Client: The target is a cystatin domain-containing protein from Acereae: MAEEFHRKCEFIYPPDGSWDHTPVKAESDSPEDQIYAVYANQLRATEGFHAQPPAEPDIPDACCDWIVPDEVDSKWTIEAANAAIKKFNELKGADLRLIDIKDSNSQMVAGFIHFLTLQCSDDHFYEAKIYMPITGDCQLFIFRPAKYWPWPRKDKNTNEEGDAEPEGSQVIGKKRKE

My starting minibinder is: MEEEIEVTFNVKLKDSDGEEKEFTVVVRTDNPALLDYIERAAKKLERMGGTAEDLKKVIKEALKLQ

This is the structural model for those sequences.
């Protein structure tokens, strides 16, 4: 408890209430819309950090700014992970090193916002949200002990998984990644 | 002095009929970061099952940021 309190004081958290966890409803009863509602709700439940994409992502209306999976071994994902850790170390005087990237999603927004789940040299897991502009300096929004890892995890009411009450959020269009 | 470079790459995207086709993308710019962004965006659209029109929009918007 005391150790976790001190670690929380050293981390970078989003503002309270800045993320809408409210589930969304499928647009129709079609199987495709149900599958994409499940995907969107996984992202909403995990602040964009985790979701399992549909096996056949065929969404011609997919908005380019959706949060979608990355390959964890891509050069862009590795660059974002290293940038997040470097920025965190500089801001907080830490000495973390990257061990592994456990999961990665990103959102295309004149550059990319990355949602990273990282294992670092202290054998702890972290979540990082970092903006990597096309040009210029990156901006670190979140760097904290992982809140949603391991994933998936069993919810209190697993029978209610995937149902949603929408507020018009749009987060779909991801290919499955191993 | 800044020289524009031309980069060409191939990507598999859906055409207007929804058929997966291989497209050749040609980009001319003097900004290497823009080329990297366009390559990344094209790969992302390929994985999402995106269309050539989607990529065209992304490139057009990215070029406005120069």
């Amino acid at each position: 408890m005391a150790e976790e309190f001190h670690r929380k004081c050293e981390f970078i958290y989003p503002p309270d209430g800045s993320w809408d966890h409210t589930p969304v409803k499928a647009e129709s009863d079609s199987p495709e819309d149900q599958i994409y509602a499940v995907y969107a709700n996984q992202l909403r439940a995990t602040e964009g950090f985790h979701a399992q994409p549909p096996a056949e992502p065929d969404i011609p209306d997919a908005c380019c700014d959706w949060i979608v999976p990355d390959e964890v071994d891509s050069k862009w994902t590795i660059e974002a992970a290293n940038a997040a850790i470097k920025k965190f170390n500089e801001l907080k005087g830490a000495d973390l090193r990257l061990i592994d990237i456990k999961d990665s999603n990103s959102q295309m927004v004149a550059g990319f916002i990355h949602f990273l789940t990282l294992q670092c040299s202290d054998d702890h897991f972290y979540e990082a949200k970092i903006y990597m502009p096309i040009t210029g300096d990156c901006q670190l929004f979140i760097f904290r002990p992982a809140k949603y890892w391991p994933w998936p995890r069993k919810d209190k009411n697993t029978n209610e998984e995937g149902d949603a009450e929408p507020e018009g959020s749009q987060v779909i269009g991801k290919k499955r990644k191993e | 002095m800044e020289e524009e470079i031309e980069v060409t790459f191939n990507v598999k995207l859906k055409d207007s009929d929804g058929e997966e086709k291989e497209f050749t993308v040609v980009v001319r710019t003097d900004n290497p970061a823009l080329l990297d962004y366009i390559e990344r965006a094209a790969k992302k659209l390929e994985r999402m099952g995106g269309t050539a029109e989607d990529l065209k929009k992304v490139i057009k918007e990215a070029l406005k940021l120069q």

Where does it sit?

Consultant: Its first helix lies across target strand residues S106, F112 and H114, flanked by helical K75 and W76 and loop residues such as V68 and I134. Its second helix reaches target C64. All structures and outcomes here are model predictions, and real binding may differ.

Client: Binder A33, in the first helix, rests against target I134. Is A33I a stronger or weaker binder?

Consultant: Weaker, the model predicts. Isoleucine only grazes I134, so its bulk buys no packing, and its branched side chain may suit the helix less well.

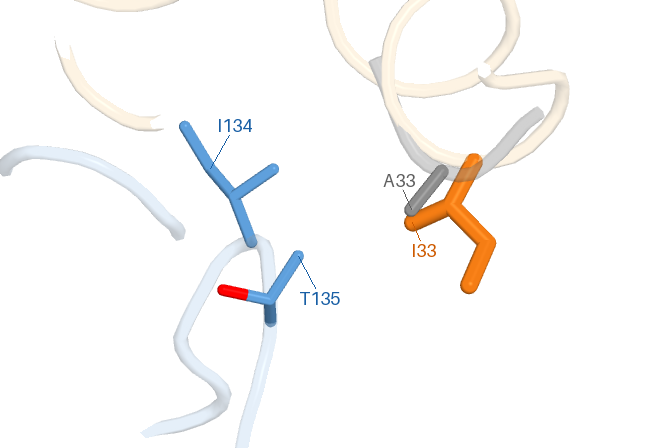
A33I beside target I134 and T135, with the old side chain gray, the new one orange and target residues blue. Throughout, dashed lines are the polar contacts of just the one model drawn; only those that persist from model to model count as bonds in the text.

Client: Binder Y37, a turn along, packs against target A110, G111, F112 and I134. Before I order Y37L, does it hurt binding?

Consultant: Yes, predicted binding suffers badly. The model no longer places the binder with confidence. Leucine probably cannot replace a broad, flat ring on this nonpolar patch.

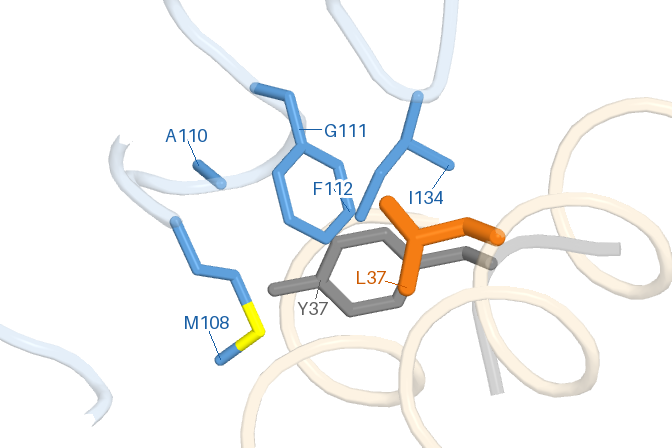
Y37L with target M108, A110, G111, F112 and I134.

Client: K14, on the binder's first strand, has no consistent target contact. Briefly: K14L and binding?

Consultant: No predicted effect. Leucine finds no lasting partner either, presumably because the position is peripheral.

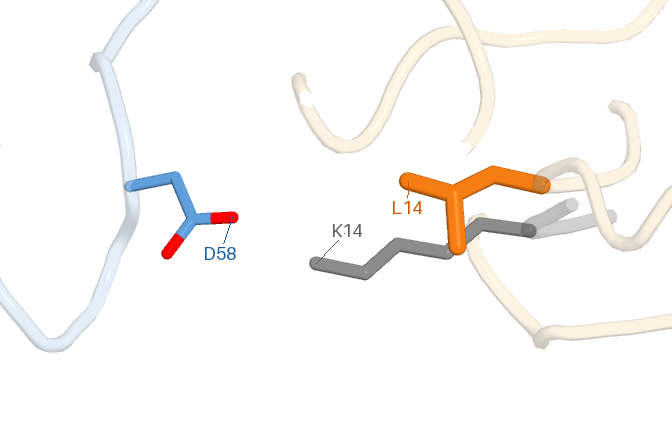
K14L near target D58.

Client: Is K14D, at the same spot, going to bind worse?

Consultant: No, about equally in the prediction. Aspartate sits near the like-charged target D58, and binder A33 loses I134. Water may screen the repulsion at this edge.

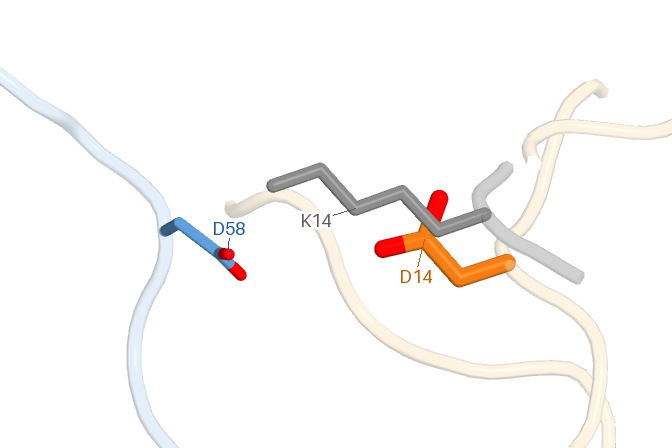
K14D near target D58.

Client: Binder K43, in the first helix, lies against target W76, while D54, in the second, brushes target C64. Is K43F with D54Y stronger or weaker?

Consultant: Neither, it is modelled on par with the baseline. Y54 packs against C64 and binder M48 gains target I59, but F43 has no steady partner and several contacts elsewhere disappear. Gains and losses may cancel.

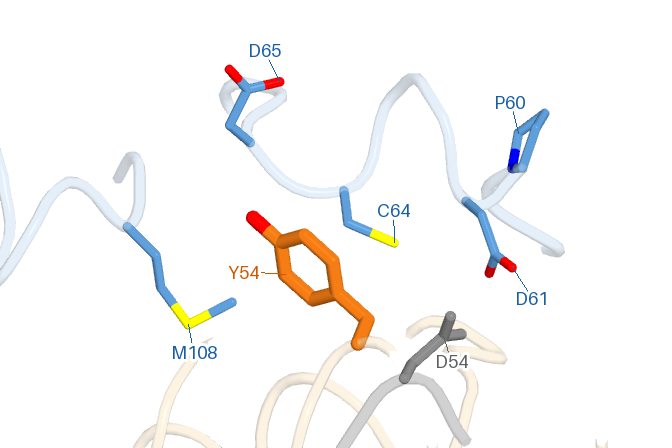
D54Y with target P60, D61, C64, D65 and M108.

Client: In the first helix, binder A41 just reaches target M108, and R47 leans on target E71. Would A41R with R47T hurt?

Consultant: Yes, binding is expected to suffer, and no reliable binding arrangement emerges. Arginine may crowd position 41, or threonine may be too short to reach E71. The pair doesn't separate these explanations.

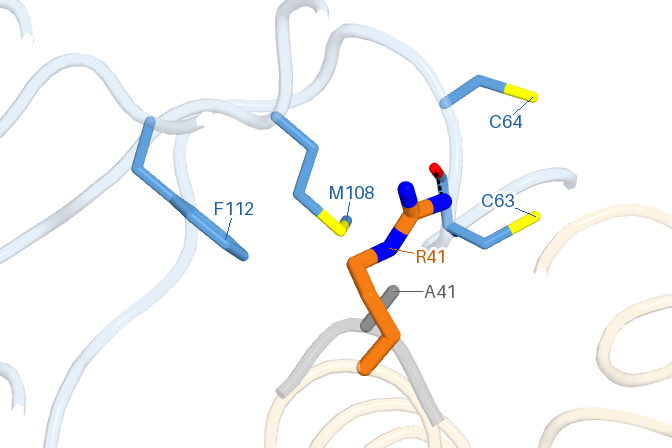
A41R with target C63, C64, M108 and F112.

Client: What does K43F alone do, replacing the lysine against target W76?

Consultant: It has no computed effect. Phenylalanine makes no stable contact, which suggests that this lysine's packing contributes little.

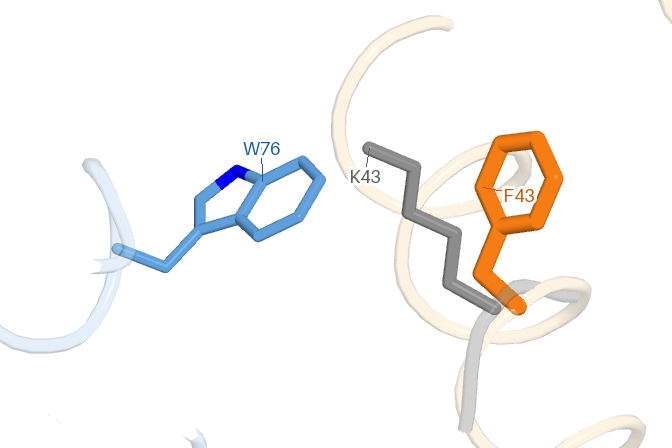
K43F beside target W76.

Client: Binder M48, late in the first helix, touches target V68. Will M48Q bind worse?

Consultant: No, about equally by prediction. Glutamine still meets V68, although binder K44 loses its hydrogen bond to the target S106 backbone. A polar side chain of similar length seems sufficient.

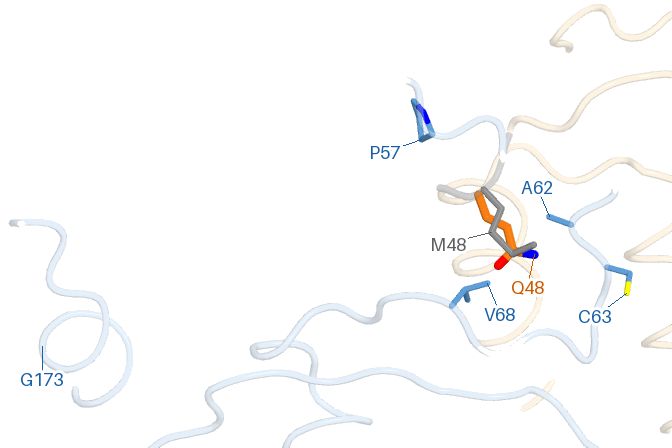
M48Q with target P57, A62, C63, V68 and G173.

Client: Binder R40, mid-helix, packs against target W76 and F112 and hydrogen-bonds to H114. Is R40H stronger or weaker?

Consultant: Stronger in the model, so it becomes the baseline. Histidine keeps W76 and F112, though the H114 bond goes, as do binder A33's and V58's contacts. A compact, mostly neutral ring may suit these aromatic neighbors better than a long, charged chain.

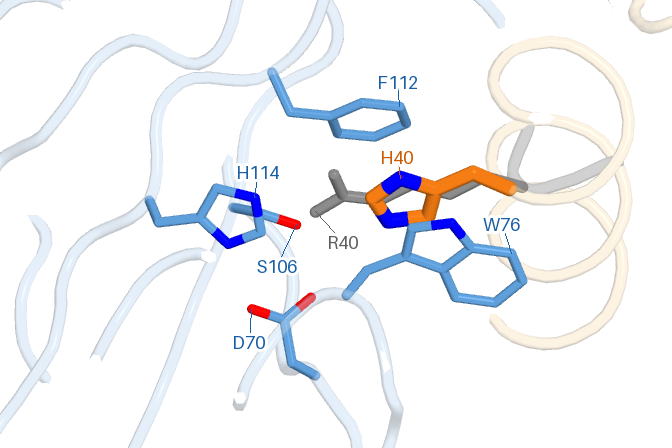
R40H with target D70, W76, S106, F112 and H114.

Client: Before I order H40D, does replacing that ring against target W76 and F112 hurt?

Consultant: Yes, predicted binding drops. Aspartate touches both, and the binder gains contacts around target A110 and I134. However, binder D36 loses its hydrogen bond to W76, and E39 loses both W76 and its salt bridge to target K75. A negative charge probably fits poorly against these rings.

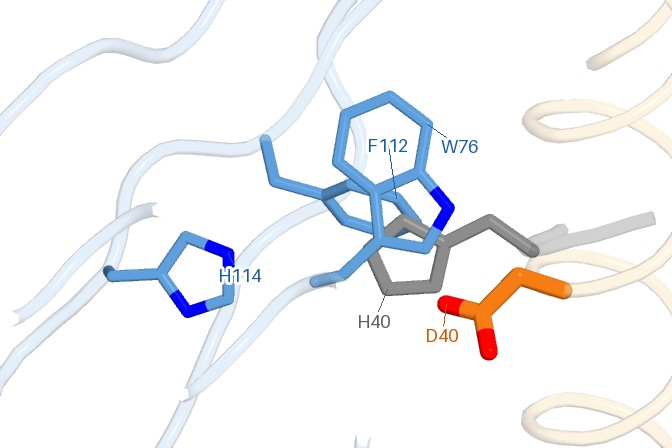
H40D with target W76, F112 and H114.

Client: Back on the H40 baseline, binder K43 still touches target W76. Briefly: K43M?

Consultant: No expected effect. Methionine keeps that packing, and binder M48 gains a backbone hydrogen bond with target I59. The lysine's charge looks dispensable.

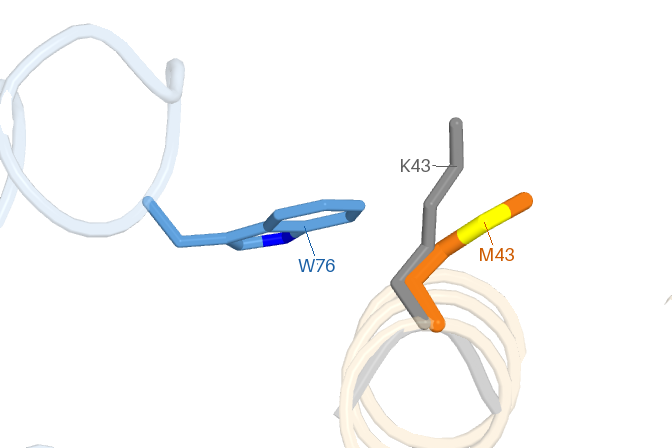
K43M beside target W76.

Client: Binder K44 packs against target V68 and F112, hydrogen-bonds to S106 and the V68 backbone, and forms a salt bridge with D70. Is K44W going to bind worse?

Consultant: No, better, according to the model, and it joins the baseline. Tryptophan retains the V68 and F112 packing and the S106 bond, and adds target M108. Binder R47 switches its salt bridge from target E71 to D70. The indole likely covers more nonpolar surface while still donating a hydrogen bond.

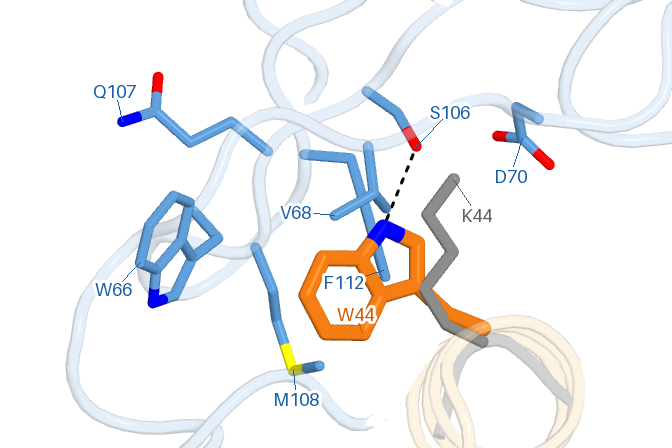
K44W with target W66, V68, D70, S106, Q107, M108 and F112.

Client: Next door, binder L45 rests on target M108. Binder M48 now packs against target I59 and V68, with a backbone hydrogen bond to I59. Is L45Q with M48Q stronger or weaker?

Consultant: Neither, it is predicted to roughly match the baseline. Q45 only skims target C64 and M108, and Q48 skims V68. The contacts don't explain why this looser fit costs so little.

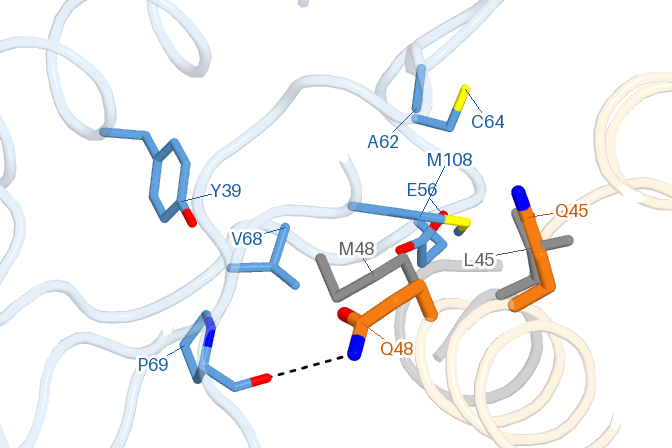
L45Q and M48Q with target Y39, E56, A62, C64, V68, P69 and M108.

Client: Binder A33 now grazes target I134 and T135, while Y37 packs against M108, G111, F112 and I134. Does A33Y with Y37W hurt?

Consultant: Yes, modelled binding suffers. Both new rings reach target W76. W37 keeps G111, F112 and I134 but loses M108, and binder R47 leaves target E71. The added bulk may shift the helix, though either mutation could be responsible.

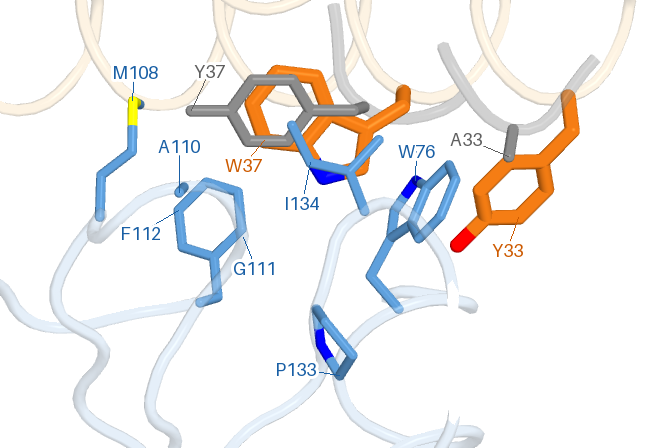
A33Y and Y37W with target W76, M108, A110, G111, F112, P133 and I134.

Client: Binder M48 contacts target I59 and V68, and binder D54 now touches target A62. Briefly: M48N with D54L?

Consultant: The pair improves predicted binding and is carried forward. N48 preserves methionine's contacts, including the backbone bond. L54 packs against target D61 and C64, and binder W44 gains I59. Removing a negative charge near D61 may help, but neither mutation can be credited alone.

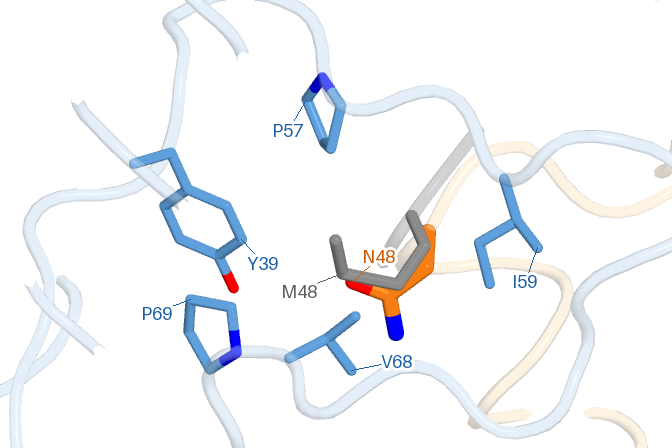
M48N with target Y39, P57, I59, V68 and P69.

Client: Which design is best overall?

Consultant: The one combining R40H, K44W, M48N and D54L, predicted to bind far better than the start, with a confidently modelled interface: MEEEIEVTFNVKLKDSDGEEKEFTVVVRTDNPALLDYIEHAAKWLERNGGTAELLKKVIKEALKLQ

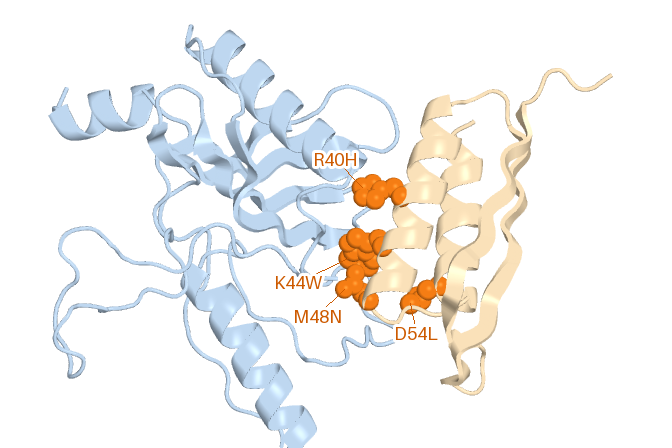
The final complex, with the target pale blue, the binder pale orange and side chains that differ from the start as orange spheres.

Client: What does this target want from a binder?

Consultant: The predictions favor aromatic side chains along one face of the binder's first helix: tyrosine at 37 against target G111, F112 and I134, histidine at 40 against W76 and F112, and tryptophan at 44 against V68, M108 and F112, hydrogen-bonded to S106.

Around that core, binder D36 and E39 pair with target K75, and binder R47 with target D70, though their individual value is unknown. Asparagine at 48 and leucine at 54 are favored together along the target loop spanning I59 to V68. Binder positions 14 and 43 tolerate varied chemistry.

The predictions argue most strongly against leucine at 37, and also against isoleucine at 33, aspartate at 40, and the pairs A41R with R47T and A33Y with Y37W.